Biochemist: Let's start with the two chains. The target is a DUF4143 domain-containing protein from an unclassified Lentimicrobium, and what we have may be only one domain of it.
Target sequence: MYSTDVGLLRYLLGINTESQISRDPLFGQIFENLVIIELLKHQLNKGEEPNLYFYRDSNHTEVDVIHQAGRQLIPIEIKSAMTFNKNFVKGVSYFQKLSPKASKGYVIYSGDLVFESDDYSVLNFVDVNRVFED
Starting binder, a 67-residue minibinder: QPPDEFMPIEEKLARRLARFLAEARKNGSGAAEIFRAIFKYLAKSLSDKQWKRLLKYFEKYYELLAQ
How does the binder sit?

Structural biologist: First, a caution: the poses and the verdicts I'll give are all computed, and no experiment stands behind them. In the model, three parts of the binder do most of the work. Its short N-terminal strand lies along the target strand running from L52 to D57. There the backbone of binder M7 hydrogen-bonds with the target's F54, and F6 reaches into a greasy pocket lined by the target's Y53, Y55, I66, L73 and F95. Helix 1 follows, with I9 and L13 against target residues such as I36, and K12 among the acids E32, E62 and D64. Helix 2 lays I34 and I38 on the target's I30, while Y41 hydrogen-bonds to the target's D5 and E38. That starting design is our first baseline.

Biochemist: Round one is D48P, in helix 3 of the binder. Were the binder to carry it, how would it fare against the baseline?

Structural biologist: Likely on par, so the baseline stays. D48 has no steady contact with the target, and neither does P48. A position facing away from the target probably has little direct say in binding.

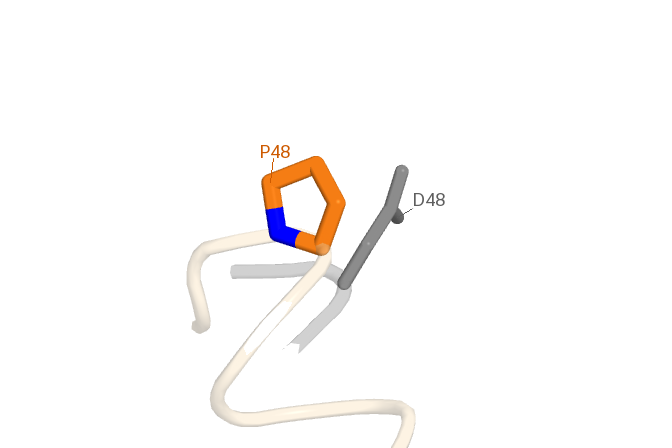
Close-up of D48P, with the old side chain gray and the new one orange; target residues are blue in these views, but none is close enough to be drawn here. Here and below, any dashes link polar atoms that lie close in one sampled model; the text follows the consensus of the predictions, so the two can differ.

Biochemist: Next, D4N, in the loop ahead of the strand. If it were made, would you call the result a stronger or weaker binder?

Structural biologist: Neither; the prediction is comparable to before, and the mutation isn't kept. Neither D4 nor N4 holds a steady contact with the target. Losing the negative charge seems to matter little here, presumably because nothing on the target is reading it.

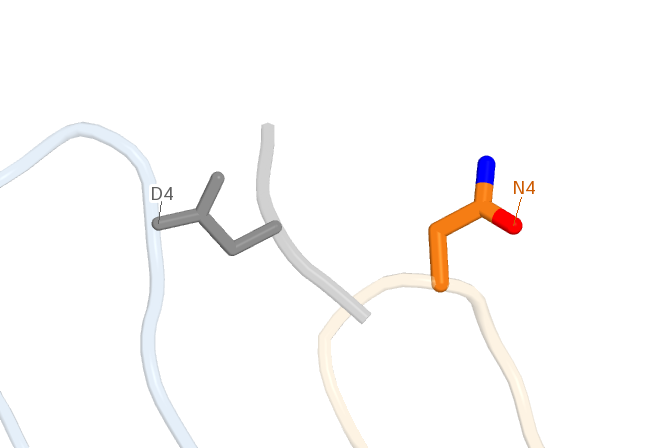
Close-up of D4N, with the old binder laid onto the new pose; no target residue is close enough to be drawn.

Biochemist: Now F6Y, in the strand, right in that greasy pocket. How does it look for binding?

Structural biologist: Unremarkable, with predicted binding unchanged, so F6 stays. Y6 still lies against the target's Y55, I66, L73 and F95, though it loses Y53. Tyrosine keeps the aromatic ring, which is probably why the pocket accepts it; the added hydroxyl finds no listed partner.

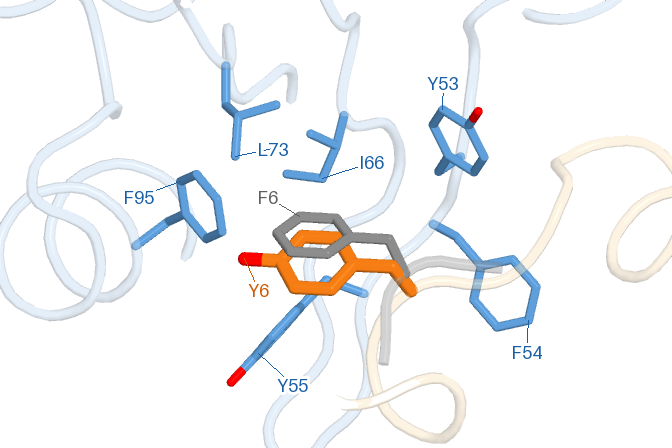
Close-up of F6Y, with the target's Y53, F54, Y55, I66, L73 and F95 drawn.

Biochemist: Back to the loop, with D4E. This one keeps the charge but lengthens the side chain. How would it fare against the baseline?

Structural biologist: Likely on par, and the baseline doesn't move. Even with the extra length, E4 makes no steady contact with the target. Along with D4N, that suggests neither charge nor reach counts for much at this position.

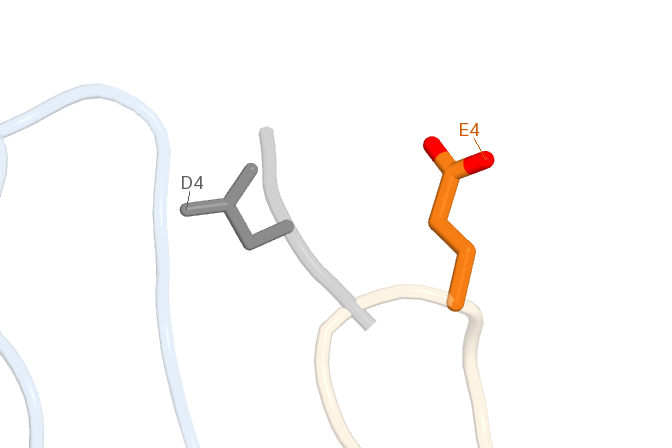
Close-up of D4E, with the old binder laid onto the new pose; no target residue is close enough to be drawn.

Biochemist: On to helix 1 and L13F. L13 sits on the target's N33 and I36. Stronger or weaker?

Structural biologist: Neither; it's predicted to be about as good as before, and L13 is retained. F13 keeps N33 but trades I36 for the target's I37. Elsewhere, K12 loses its contacts with D64 and F6 loses L73, while I34 and I38 each pick up a leucine on the target. The larger ring is probably tolerated because it is still greasy.

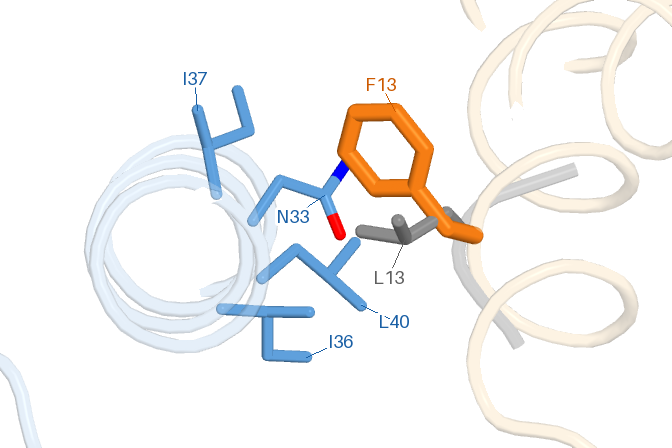
Close-up of L13F, with the target's N33, I36, I37 and L40 drawn.

Biochemist: Same position, but L13H. How does that look?

Structural biologist: Poor; binding is predicted to deteriorate, so the baseline stands. The leucine's contacts with the target's N33 and I36 go, and the model can't place the histidine with any confidence. My inference is that a more polar ring is a poor substitute for leucine beside I36.

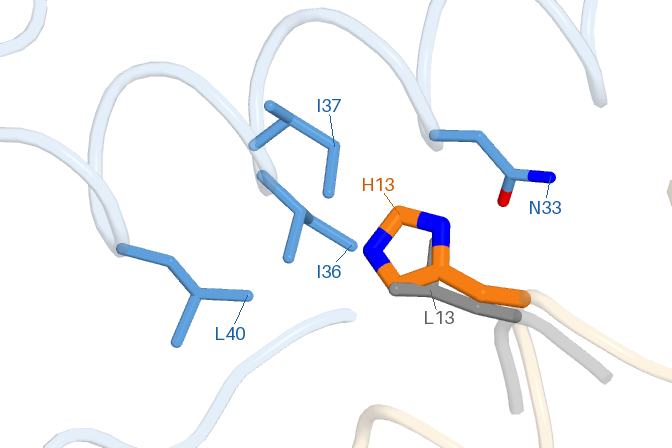
Close-up of L13H, with the target's N33, I36, I37 and L40 drawn.

Biochemist: P8F next, at the end of the strand. P8 only grazes the target's L52, Y53 and F54. How would the binder fare with phenylalanine there?

Structural biologist: Likely on par with the baseline, which we keep. F8 does settle against the target's Y53, as you'd expect of a big aromatic side chain. But F20 lets go of the target's Q29 and I34 of its I30, so the local gain may be offset elsewhere.

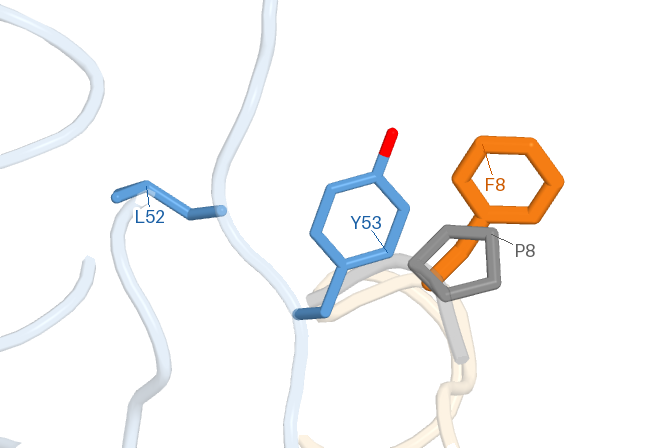
Close-up of P8F, with the target's L52 and Y53 drawn.

Biochemist: L13 again, this time L13D, a small, charged side chain. Stronger or weaker?

Structural biologist: Neither, by the prediction, and L13 stays. D13 gives up the greasy contact with the target's I36 but hydrogen-bonds to its N33, which may compensate. K12 also loses its salt bridges to the target's E32 and D64, so an unchanged result is hard to explain fully from the contacts.

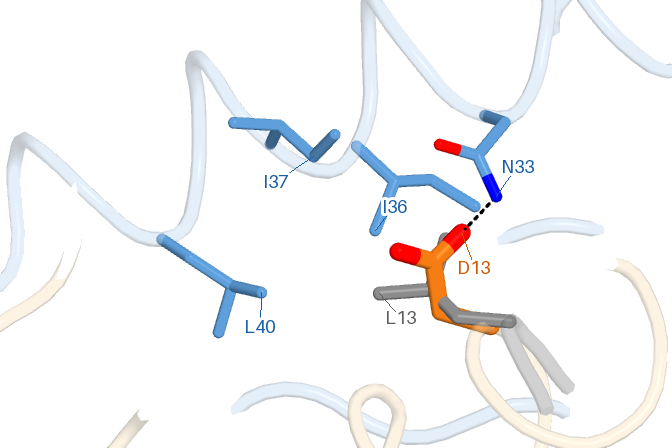
Close-up of L13D, with the target's N33, I36, I37 and L40 drawn.

Biochemist: Now I9L, at the start of helix 1. I9 touches the target's I36, L40, L52, Y53 and F54, and its backbone hydrogen-bonds with L52. How does leucine look?

Structural biologist: Promising: predicted binding improves, and L9 joins the baseline. The backbone bond to L52 survives, and so do the contacts with I36, L40, L52 and Y53. F54 is exchanged for V65. Leucine is the same size as isoleucine but differently branched, so a better fit in this greasy spot is a reasonable guess.

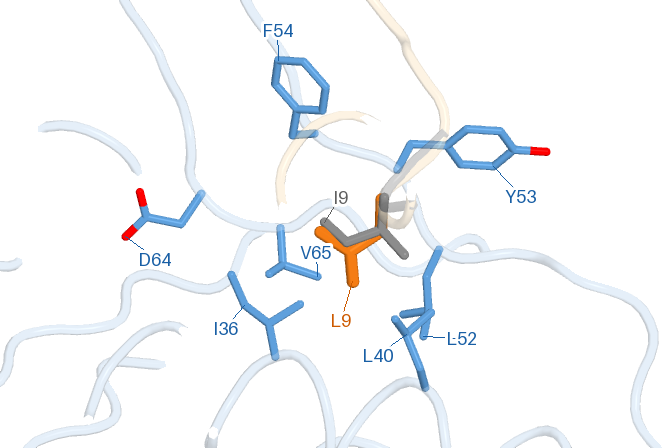
Close-up of I9L, with the target's I36, L40, L52, Y53, F54, D64 and V65 drawn.

Biochemist: With L9 in place, try A37L in helix 2. A37 has no steady contact with the target. How would the new version fare?

Structural biologist: Likely better than the baseline, so L37 is carried forward too. The contacts don't explain it, though: in this round's model the leucine has no steady target contact either. It does add greasy bulk, but I wouldn't claim more than that.

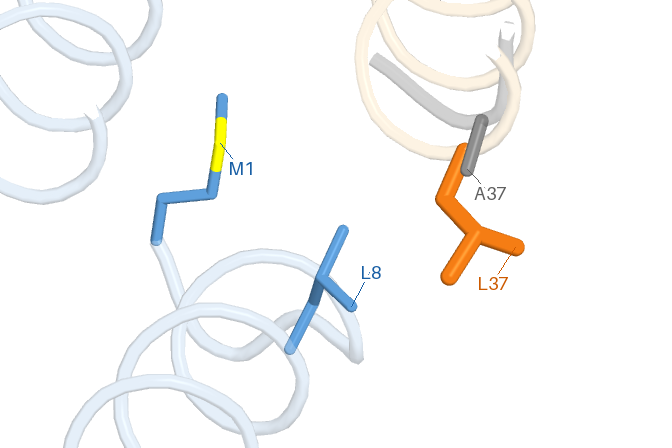
Close-up of A37L, with the target's M1 and L8 drawn.

Biochemist: K12H, then. The lysine now lies on the target's I36, F54 and D64, with salt bridges to E62 and D64. If histidine replaced it, stronger or weaker?

Structural biologist: Stronger, according to the prediction, and H12 enters the baseline. That's surprising on charge alone, because both salt bridges vanish, as does the one from R15 to the target's E62. What remains is H12 against F54. Perhaps an aromatic ring suits that neighbor better than a flexible lysine.

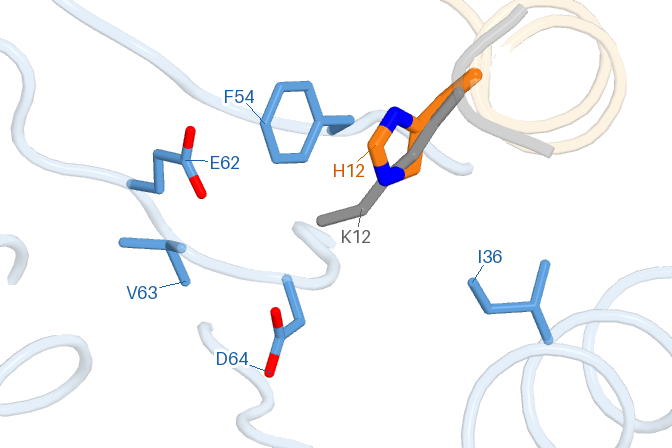
Close-up of K12H, with the target's I36, F54, E62, V63 and D64 drawn.

Biochemist: So the baseline now has L9, L37 and H12. Next is S45A, near the end of helix 2, where S45 rests on the target's K41. How does it look?

Structural biologist: Unremarkable, with predicted binding unchanged; S45 stays. A45 rests on K41 just as the serine did. The serine's hydroxyl had no listed hydrogen bond to the target, so removing it probably costs little.

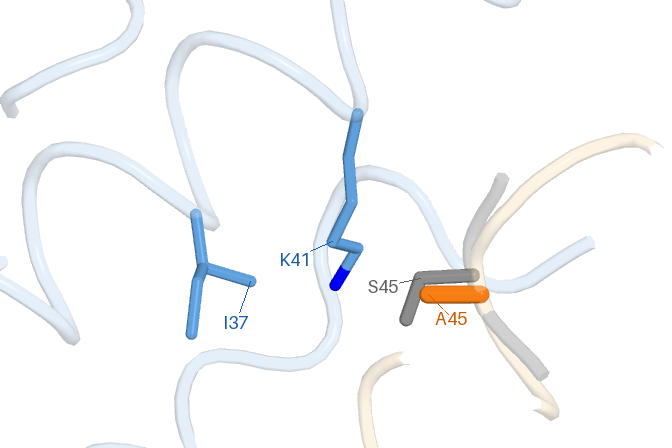
Close-up of S45A, with the target's I37 and K41 drawn.

Biochemist: G30E, at the beginning of helix 2. How would it fare?

Structural biologist: Likely on par, and it isn't adopted. Neither G30 nor E30 holds a steady contact with the target. Y41 does lose its hydrogen bond and packing with the target's D5, while R16 gains I36. Those changes may roughly cancel.

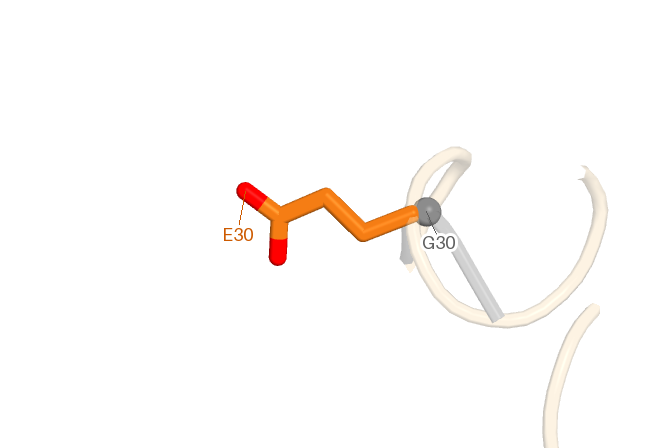
Close-up of G30E; no target residue is close enough to be drawn.

Biochemist: Let's return to position 9 with L9D. Stronger or weaker?

Structural biologist: Weaker, and by a large margin in the prediction, so L9 stays. D9 keeps the backbone bond to the target's L52 and even hydrogen-bonds to the backbone of Y53, but it loses L40 and V65. L13 also comes off I36, and M7 off F54. A charge among so many greasy neighbors is the likely problem.

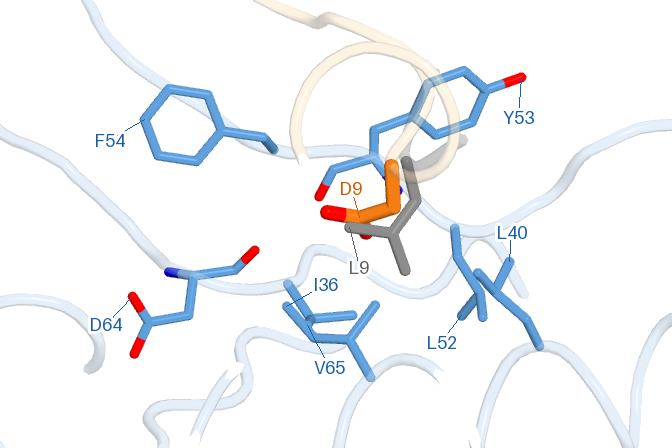
Close-up of L9D, with the target's I36, L40, L52, Y53, F54, D64 and V65 drawn.

Biochemist: I34A, in helix 2. I34 sits on the target's L12 and I30. What happens if it's trimmed to alanine?

Structural biologist: The binder is likely on par with the baseline, which is unchanged. A34 still touches I30 but no longer reaches L12, as its smaller size would suggest. Y41 also loses its hydrogen bond to the target's D5. This contact seems to have some slack.

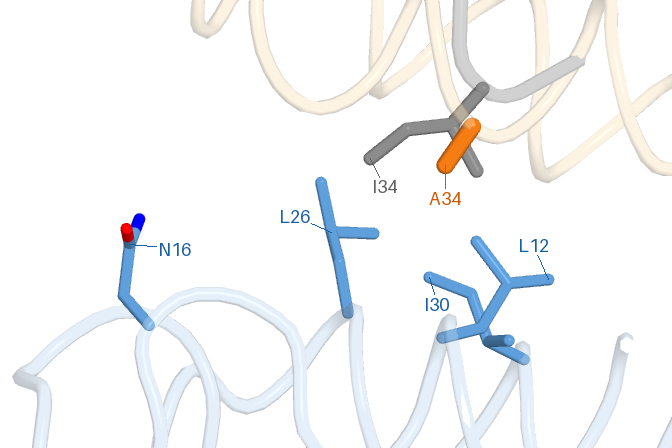
Close-up of I34A, with the target's L12, N16, L26 and I30 drawn.

Biochemist: L42K, also in helix 2. L42 lies on the target's I37, but there are acids nearby. Stronger or weaker?

Structural biologist: Weaker, by the prediction, and L42 stays. That comes despite K42 making more contacts of its own: it touches D5, L8, L34 and I37 and forms salt bridges with D5 and E38. Meanwhile Y41 loses its hydrogen bond to D5 and its contact with I37. The new lysine may be gaining D5 at the tyrosine's expense.

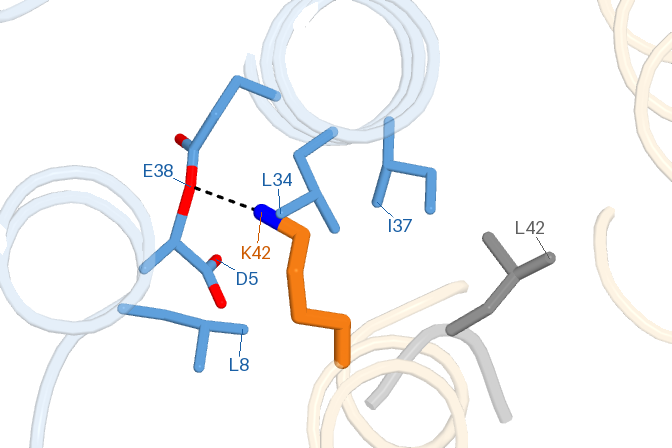
Close-up of L42K, with the target's D5, L8, L34, I37 and E38 drawn.

Biochemist: M7Q, in the strand. M7 pairs with the target's F54 through its backbone and also lays its side chain on it. How does glutamine look?

Structural biologist: Unremarkable, with no predicted change, so M7 stays. Q7 keeps the backbone hydrogen bond with F54 and loses only the side-chain packing. The backbone pairing is probably the more important part here.

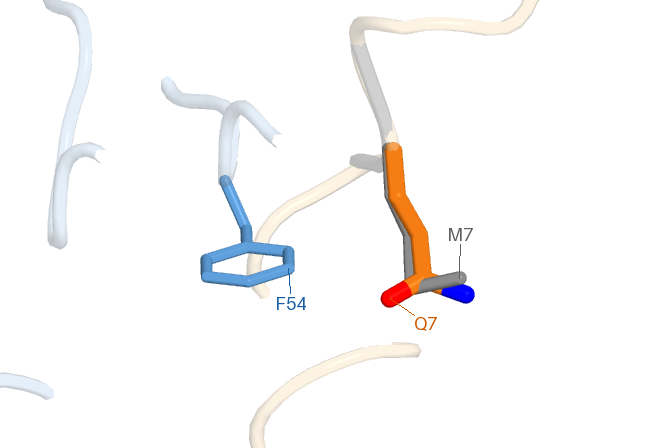
Close-up of M7Q, with the target's F54 drawn.

Biochemist: Position 13 once more, with L13T. How would it fare?

Structural biologist: Likely far worse than the baseline, so L13 holds its place. T13 only brushes the target's N33, I36, I37 and L40, where leucine sat firmly on N33 and I36. F6 also loses L73, and F20 loses Q29. Threonine is probably too short and too polar to fill in for leucine, and unlike D13 it finds no hydrogen bond to N33.

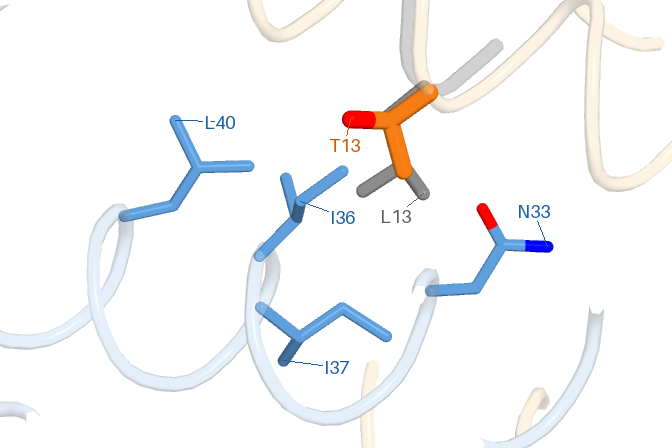
Close-up of L13T, with the target's N33, I36, I37 and L40 drawn.

Biochemist: And H12Y, a larger ring where the histidine now sits on the target's F54. Stronger or weaker?

Structural biologist: Neither; it's predicted to be comparable, and H12 is kept. Y12 holds F54 and adds I36, but F6 loses L73 and Y41 loses D5. Both rings keep the contact with F54, which fits the idea that an aromatic side chain suits this spot.

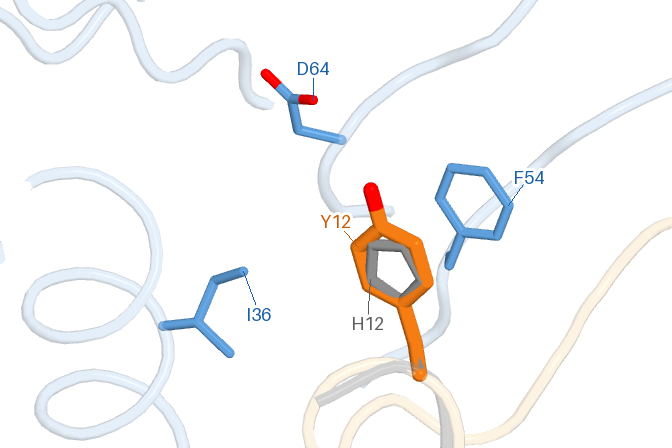
Close-up of H12Y, with the target's I36, F54 and D64 drawn.

Biochemist: That was the last round. Where have we ended up?

Structural biologist: With the starting design plus I9L+A37L+K12H, predicted to be far better than where we began.
Final binder: QPPDEFMPLEEHLARRLARFLAEARKNGSGAAEIFRLIFKYLAKSLSDKQWKRLLKYFEKYYELLAQ

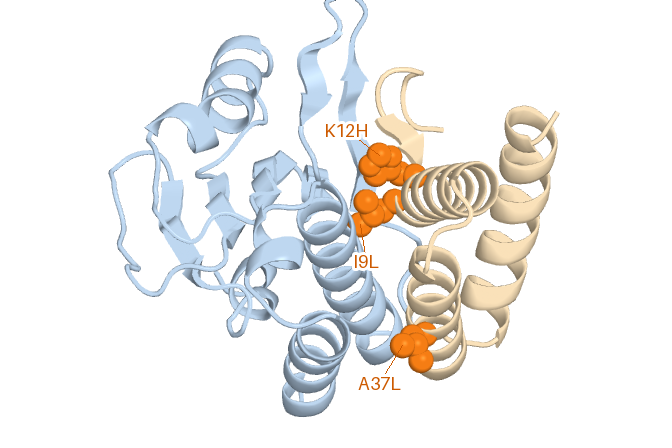
The whole final complex, with the target pale blue, the binder pale orange and the side chains that differ from the start shown as orange spheres.

Biochemist: So what does this target want from a binder?

Structural biologist: The predictions favor a greasy core with a backbone-paired strand beside it. Position 9 wants leucine: isoleucine ranks lower, and aspartate is badly penalized. Position 6 wants an aromatic ring in the pocket around Y55, I66 and F95, and phenylalanine or tyrosine will do. At position 7, the backbone bond to the target's F54 seems to matter more than the side chain.

Biochemist: And position 13?

Structural biologist: Leucine is the safe choice. Phenylalanine holds up and so does aspartate, with its bond to N33, but histidine and threonine do not. So the rule isn't simply "no polar residues"; the side chain seems to need a firm contact. At position 12, histidine beats lysine and tyrosine matches histidine, so a ring facing F54 looks better than chasing the nearby acids.

Biochemist: What about helix 2?

Structural biologist: Keep L42 on the target's I37, and avoid lysine there, even with acids in reach. Leave Y41 free to bond with D5 and E38, though several neutral rounds lost the D5 bond, so it isn't decisive alone. Leucine at 37 helps; in the final model it lies against the target's Y11 and L12, but its own round showed no steady contact, so the reason stays open. Position 34 tolerates trimming. And don't expect much from positions 4, 30 or 48, which don't touch the target and where every mutation tried was predicted to be neutral.